# Fitting a minibinder to a bacterial alkylphosphonate utilization protein

The surface covered on this bacterial alkylphosphonate utilization protein combines strands rich in leucine and valine with loops rich in lysine. It offers nonpolar side chains, exposed backbone and charges of both signs to an 84-residue minibinder.

Target sequence: MTEITRDSNGTQLNDGDSVTLIKDLKVKGTSVTLKRGTMCKNIRLTEDTDLIECNVEKVKGLVLRTEFLKKA

Starting binder: SNFSLFPYGPAVFSKEHPVPYLEEVLREAERNGYIPYNYYMYAREDAEIFLRLSDSEEKKRRARRLMRRIERIFKRNPSRRKNQ

Folding the sequences together gives this model.
Amino acid sequence: MTEITRDSNGTQLNDGDSVTLIKDLKVKGTSVTLKRGTMCKNIRLTEDTDLIECNVEKVKGLVLRTEFLKKA
Amino acid sequence: SNFSLFPYGPAVFSKEHPVPYLEEVLREAERNGYIPYNYYMYAREDAEIFLRLSDSEEKKRRARRLMRRIERIFKRNPSRRKNQ
Repeated sequence: MTEITRDSNGTQLNDGDSVTLIKDLKVKGTSVTLKRGTMCKNIRLTEDTDLIECNVEKVKGLVLRTEFLKKA
Repeated sequence: SNFSLFPYGPAVFSKEHPVPYLEEVLREAERNGYIPYNYYMYAREDAEIFLRLSDSEEKKRRARRLMRRIERIFKRNPSRRKNQ
């Protein structure tokens, strides 16, 4: 049974989607805080349906929890 | 309770920089002489995710070494207020 990756509202996420943050998030190990509403484009799903990967201008290789995301 | 790494709960990290994050956790644990239980658990959880997702054997080995050092501090000095 294939598990489905879903955003904080239960909306299905797929590779290539764009998402926005629903809250401010500190990027661990850096001085960067991503603000609520920041757009993360061209996401990539992981084998963990709670996690996706993406890049933003200031930070490459982000791992984000889907509970903090909303499909754009 | 004076860890500068609060709110590292289910927050975001970069696969390119997990080693610096773990180095920061270790430095804070060494400075304070202990690490609170939930900070240790968050560091361990994030390291496990990194070890699963990383393509870099070098970074994985370093992350494992850092986590062993963090764990030693955690186990030697349980999250009790007065271990200062």

All structures here are predicted, and every effect on binding is computed from them rather than measured.

The starting binder lays an extended loop across this surface and rests its second helix alongside. Each round tries a set of replacements on the incumbent, the best design so far.

## Round 1

Q: Is the effect of S1G+Y40F on predicted affinity enhancing, neutral or detrimental?

A: Detrimental, so the starting design stays. Neither binder Ser1, at the chain's tip, nor Tyr40, in the second helix, has a steady partner on the target. Glycine adds flexibility and phenylalanine removes a hydroxyl. The variant cannot be placed reliably on the target, and the contacts do not explain why.

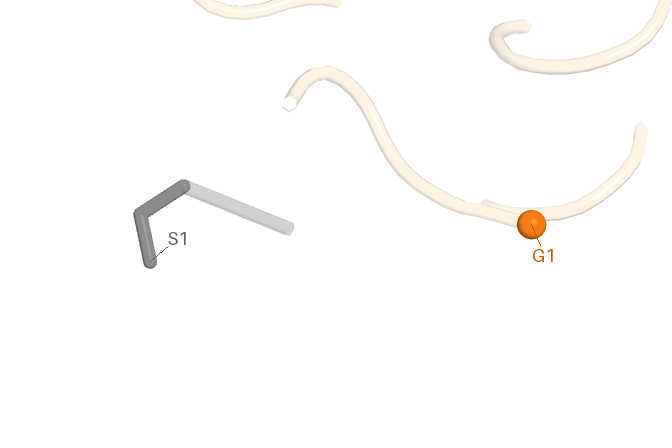
S1G, overlaid on the earlier pose, has no target residue near enough to draw; close-ups show old side chains in gray, new ones in orange and target residues in blue. Only one of the repeated predictions is pictured each time, with dashes for its possible hydrogen bonds; some don't hold up in repeat predictions, and the text doesn't count them.

## Round 2

Q: If we swap in G9D+V12Y, does the binder hold onto the target any differently?

A: Yes, it is predicted to lose much of its hold. In the incumbent's loop, Gly9 and Val12 both hydrogen-bond through their backbones to target Lys28, and Val12 nestles against target Leu25, Val27 and Leu64. The variant has no dependable binding geometry. Tyrosine may be too large for that patch, or aspartate may restrict a bend that glycine allows.

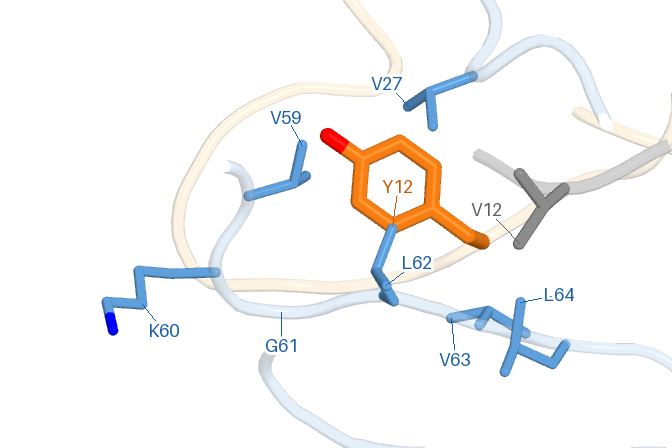
V12Y is overlaid on the earlier pose beside target Val27 and the stretch from Val59 to Leu64.

## Round 3

Q: Does Y40F+D46S confer improved recognition of the target?

A: No, predicted recognition worsens sharply. Binder Asp46, in the second helix, lies against target Lys28 and forms a salt bridge with it. Neutral serine cannot pair charges, which may be why the variant's placement is uncertain. Y40F is never tried alone, however, so it may share the blame.

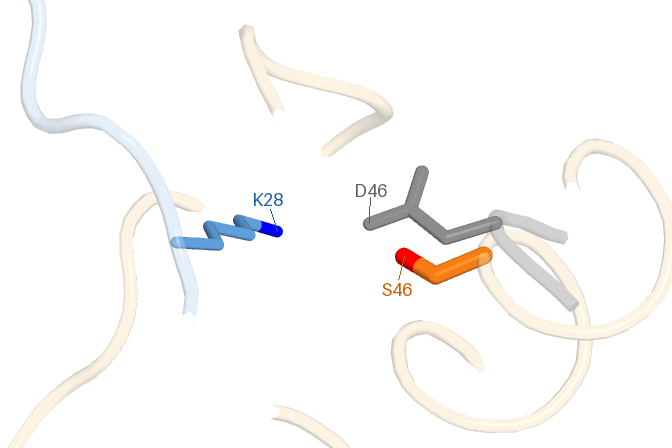
D46S is shown with target Lys28.

## Round 4

Q: How is binding affected by Y8W+F13W+Y21W+R52N?

A: Very negatively, in the prediction. In the incumbent, Phe13 touches target Val63 and pairs with its backbone, Tyr21 in the first helix leans on target Lys28, and Arg52 in the second forms salt bridges with target Glu47 and Asp48. Binder Tyr8 has no steady partner. No reliable complex emerges for the variant. Bulky tryptophans may crowd the interface, and asparagine removes a charge, but these effects cannot be separated.

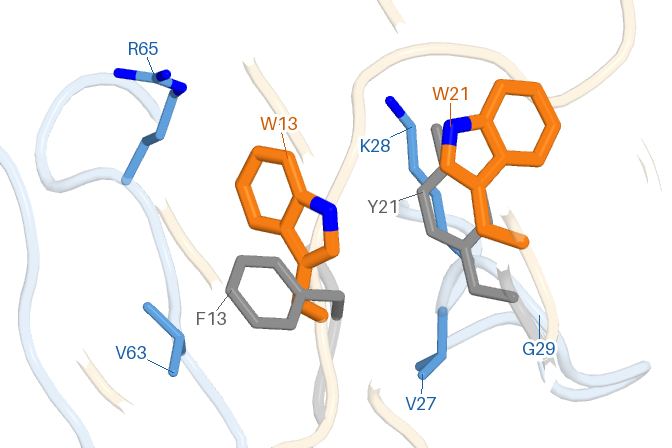
F13W+Y21W is shown with target Val27, Lys28, Gly29, Val63 and Arg65.

## Round 5

Q: If S14F+R52E were adopted, would it be worth keeping for binding purposes?

A: No, predicted binding declines steeply. Binder Ser14, in the loop, hydrogen-bonds to the backbone of target Lys60, and phenylalanine substitutes a large ring with no hydroxyl. At binder position 52, glutamate would face target Glu47 and Asp48 with a like charge. Crowding and repulsion are both plausible, though the variant's position is too uncertain to show either.

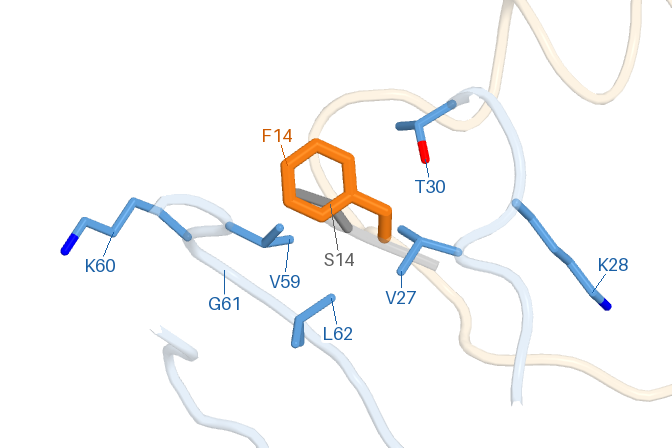
S14F is shown with target Val27, Lys28, Thr30 and Val59 through Leu62.

## Round 6

Q: How would you classify I49N+L53K: enhancing, neutral or detrimental?

A: Strongly detrimental to predicted affinity. On the incumbent's second helix, Ile49 rests on target Leu51 and Leu53 on target Val63. Asparagine and lysine are costly to withdraw from water, so they probably suit these nonpolar strand residues poorly. The variant finds no convincing fit.

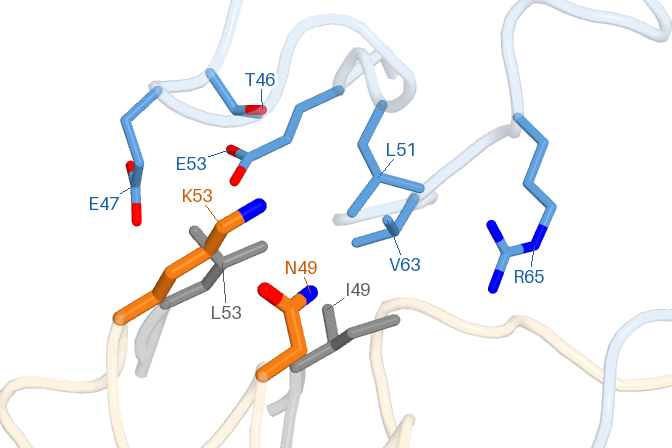
I49N+L53K is overlaid on the earlier pose near target Thr46, Glu47, Leu51, Glu53, Val63 and Arg65.

## Round 7

Q: With F13D+E24H swapped in, does the binder's hold change?

A: Yes, its predicted hold weakens, and its placement becomes unclear. Binder Glu24, in the first helix, only grazes target Gly29, whereas binder Phe13 both packs against target Val63 and bonds to its backbone. Aspartate could in principle keep that bond, but a small charged group seems a poor substitute for the ring.

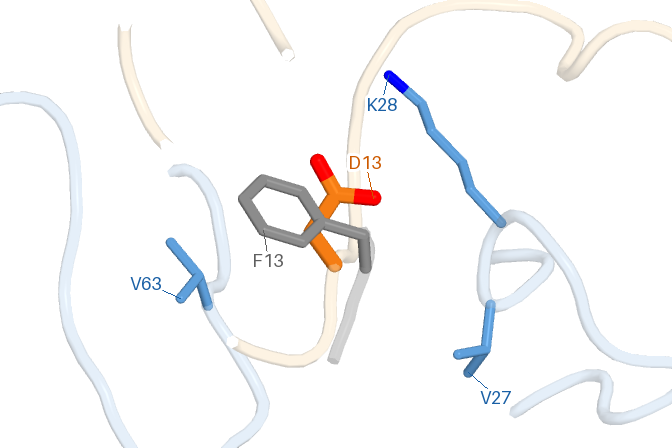
F13D is shown with target Val27, Lys28 and Val63.

## Round 8

Q: Does S14Y+R52Y improve recognition of the target?

A: No, modelled recognition is far worse, with no trustworthy arrangement of the two chains. Tyrosine retains a hydroxyl at binder position 14, but probably holds it too far out to bond to target Lys60 as serine does. At binder position 52, it cannot form salt bridges with target Glu47 and Asp48. As in round 5, either position could be responsible.

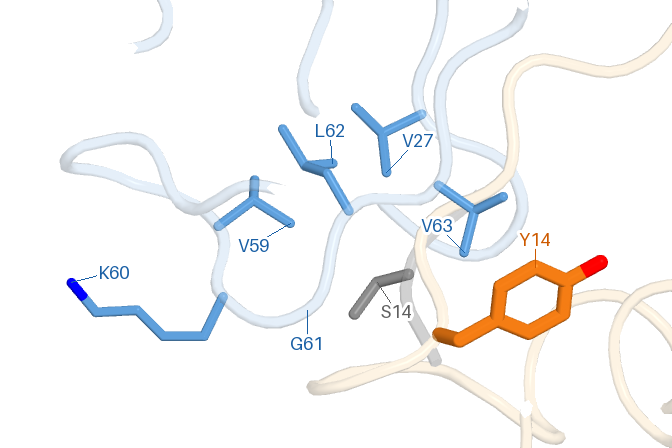
S14Y is overlaid on the earlier pose beside target Val27 and Val59 through Val63.

## Round 9

Q: Would A11S+Y42E+S56D+K75R be worth keeping for binding purposes?

A: Yes, predicted binding improves greatly, and this variant becomes the incumbent. Binder Ala11 only brushes target Lys28, while Ser11 sits against both Lys26 and Lys28. In the second helix, Tyr42 has no steady partner, but Glu42 forms a salt bridge with that same Lys28. Binder Asp56 and Arg75, like their predecessors, make no lasting contact.

The loop also gains contacts: binder Pro10 reaches target Lys23, and both Pro10 and Val12 form backbone hydrogen bonds with target Lys26. A better seated loop and an added charge pair are likely explanations, although no replacement is isolated.

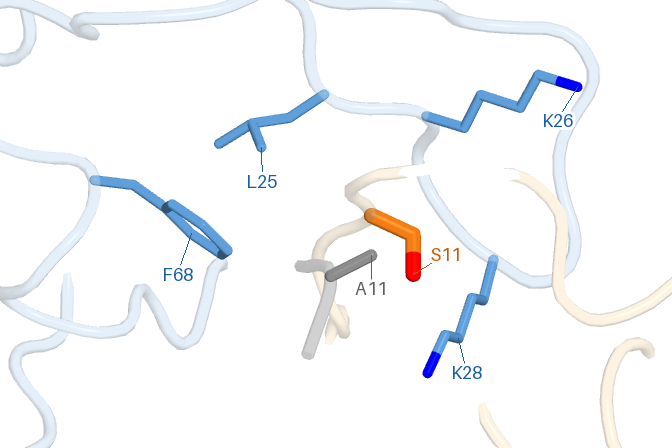
A11S is shown with target Leu25, Lys26, Lys28 and Phe68.

## Round 10

Q: How does binding respond to E42L+L53H?

A: Negatively, with a large predicted loss. Leucine cannot maintain binder Glu42's salt bridge with target Lys28. Histidine puts a flat, polar ring where binder Leu53 fits against target Thr46 and Val63. Either could unseat the second helix, but the variant is too poorly placed to tell.

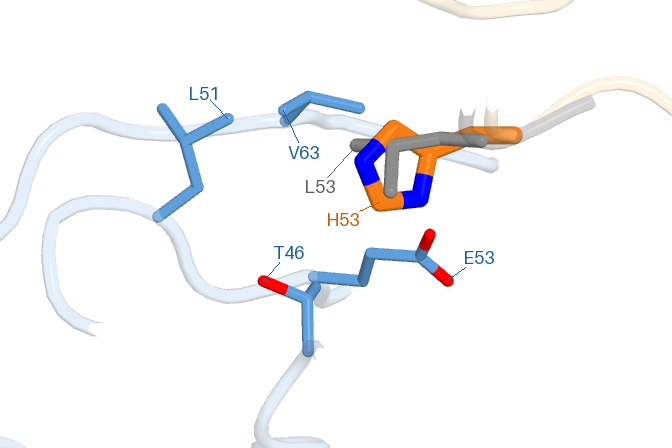
L53H is shown with target Thr46, Leu51, Glu53 and Val63.

## Round 11

Q: Is Y8K+P36L enhancing, neutral or detrimental for affinity?

A: Detrimental in the prediction, so the incumbent stays. Both are binder loop positions. Tyr8 makes glancing contact with target Lys26, while Lys8 has no steady partner, and neither does proline or leucine at position 36. So small a change in contacts hardly explains the decline.

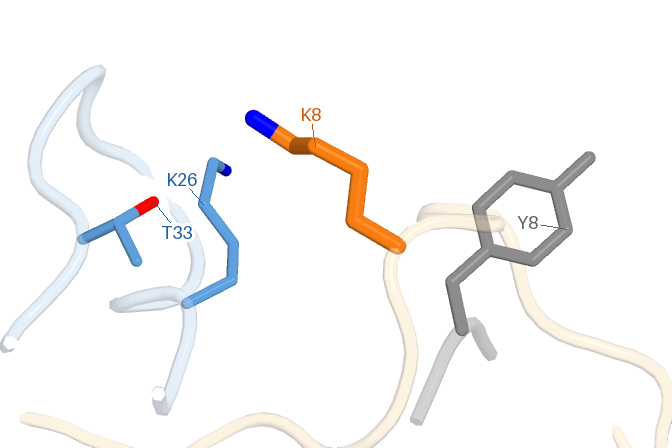
Y8K is shown with target Lys26 and Thr33, with the old binder overlaid on the new pose.

## Round 12

Q: If we swap in S11N+F13M+E16Y+L53F, does the binder hold on any differently?

A: Yes, it is expected to hold far less well. All these positions touch the target in the incumbent: Ser11 meets target Lys26 and Lys28, Phe13 meets target Val63, Glu16 meets target Lys60, and Leu53 meets target Thr46 and Val63. Methionine trades a rigid ring for a flexible chain, and the other replacements add bulk. The shapes may no longer match, and no reliable complex is found.

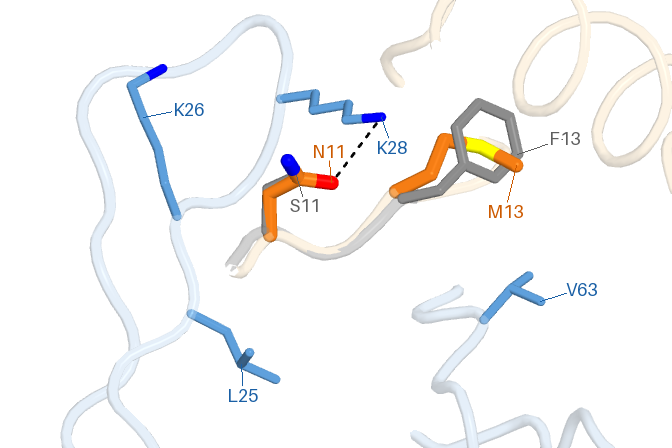
S11N+F13M is shown with target Leu25, Lys26, Lys28 and Val63.

## Round 13

Q: Does P10R+F13L+K15S+E42W confer better recognition?

A: No, predicted recognition worsens greatly. Binder Pro10 lies against target Lys23 and Phe68 and bonds to the backbone of Lys26. Arg10 instead sits against target Arg65, bringing positive charges together. Binder Leu13 keeps the backbone bond to target Val63 but shifts its packing to Lys28. Binder Ser15 still bonds to target Gly61 but lacks lysine's salt bridge with target Glu53, and binder Trp42 loses the bridge to target Lys28.

Elsewhere, target Lys28 loses its contact with binder Ser11 and gains a hydrogen bond from binder Gly9, while binder Arg52 pairs with target Glu47. These gains apparently cannot offset the lost packing and poorer charge matching.

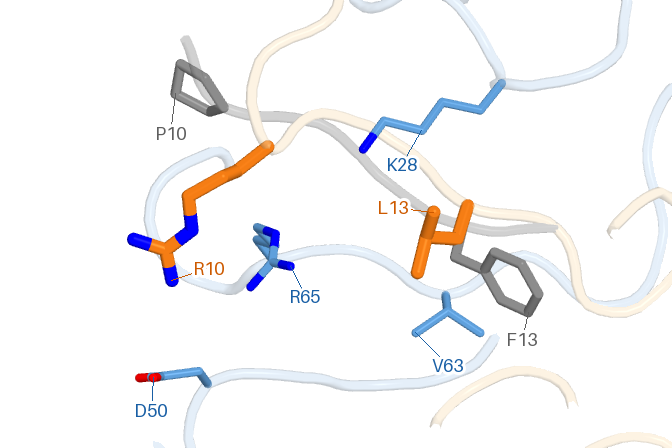
P10R+F13L is shown with target Lys28, Asp50, Val63 and Arg65, with the old binder overlaid on the new pose.

## Round 14

Q: How is binding affected by P18L+R65E?

A: Very positively in the prediction, making this the new incumbent. Binder positions 18, in the first helix, and 65, in the third, have no steady target contact before or after. Yet the loop adjusts: binder Pro7, Ser14 and Lys15 gain packing against target Lys26, Leu62 and Gly61, respectively. Meanwhile, binder Val12 leaves target Leu62, Ser14 loses its hydrogen bond to target Lys60, and Lys15 stops touching target Val63.

Removing proline's backbone constraint may let the adjoining loop settle differently, and the charge reversal may suit a lysine-rich site. The contacts alone do not explain so large a gain.

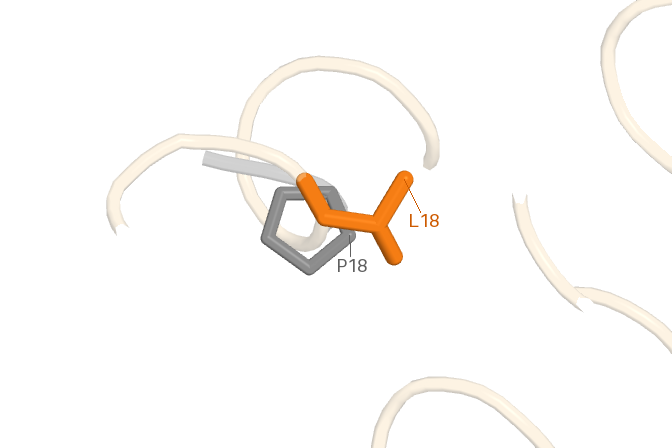
P18L is shown with no target residue near enough to draw.

## Round 15

Q: If S4N+Y39D were adopted, would it be worth keeping?

A: Not especially; predicted binding barely changes, and the incumbent stays. Binder positions 4, in the loop, and 39, in the second helix, lack steady target partners in either design. Binder Pro7 loses its contact with target Lys26, and binder Glu45 its salt bridge with target Arg65, suggesting that neither interaction is essential here.

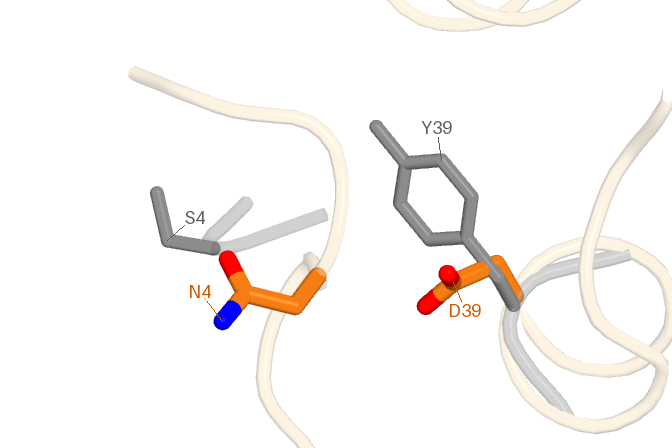
S4N+Y39D is shown with no target residue within drawing range.

## Round 16

Q: On the present incumbent, is Y8K+P36L enhancing, neutral or detrimental?

A: Neutral for predicted affinity, so it is not carried forward. Neither binder position has a steady target contact before or after. The same pair is harmful in round 11, where Tyr8 still grazes target Lys26. That difference may matter, and the comparison shows that an effect can depend on the surrounding design.

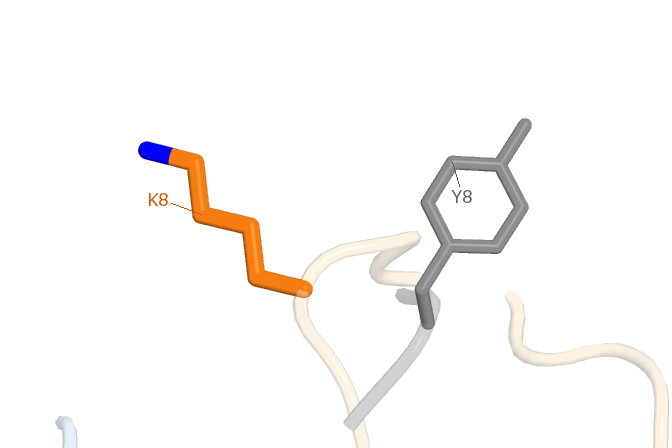
Y8K is shown with the old binder overlaid on the new pose and no target residue near enough to draw.

## What this target wants from a binder

The best design comes from round 14 and carries A11S+P18L+Y42E+S56D+R65E+K75R. Its predicted binding is far better than the starting design's, and its interface is modelled with confidence.

Final binder: SNFSLFPYGPSVFSKEHLVPYLEEVLREAERNGYIPYNYYMEAREDAEIFLRLSDDEEKKRRARELMRRIERIFRRNPSRRKNQ

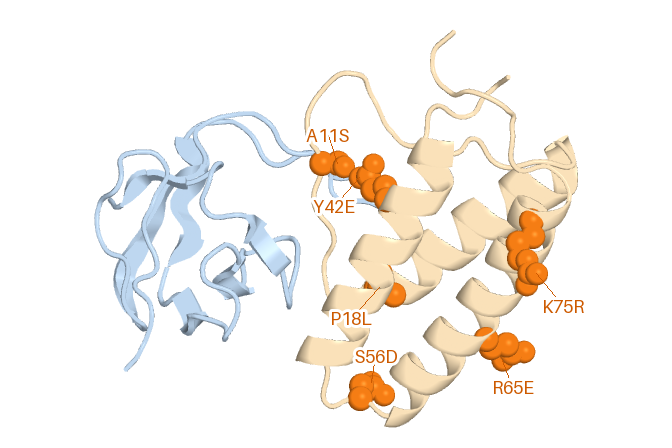
The whole final complex shows the target in pale blue, the binder in pale orange and the side chains that differ from the start as orange spheres.

The predictions favor an extended loop that pairs with the target's backbone: binder Pro10 with target Lys26, Val12 with target Lys26 and Lys28, Phe13 with target Val63, and Lys15 with target Gly61. Compact nonpolar side chains at binder positions 10 and 12 cover the patch formed by target Leu25, Val27, Leu64 and Phe68. The favored loop has small serines at 11 and 14 and phenylalanine at 13. On the second helix, aliphatic Ile49 and Leu53 cover target Leu51 and Val63.

Around this core, the predictions favor complementary charges, with acids at binder positions 42 and 46 for target Lys28 and lysine at 15 for target Glu53. Binder Arg52's initial salt bridges are absent from the best design. Binder Leu18 and Glu65 are favored as a pair, apparently acting indirectly.

The predictions disfavor variants that add bulk to the loop's contact positions, put polar groups at 49 and 53, remove the acids facing target Lys28, or bring a positive charge beside target Arg65. Because every round combines replacements, each preference for a single position remains an inference.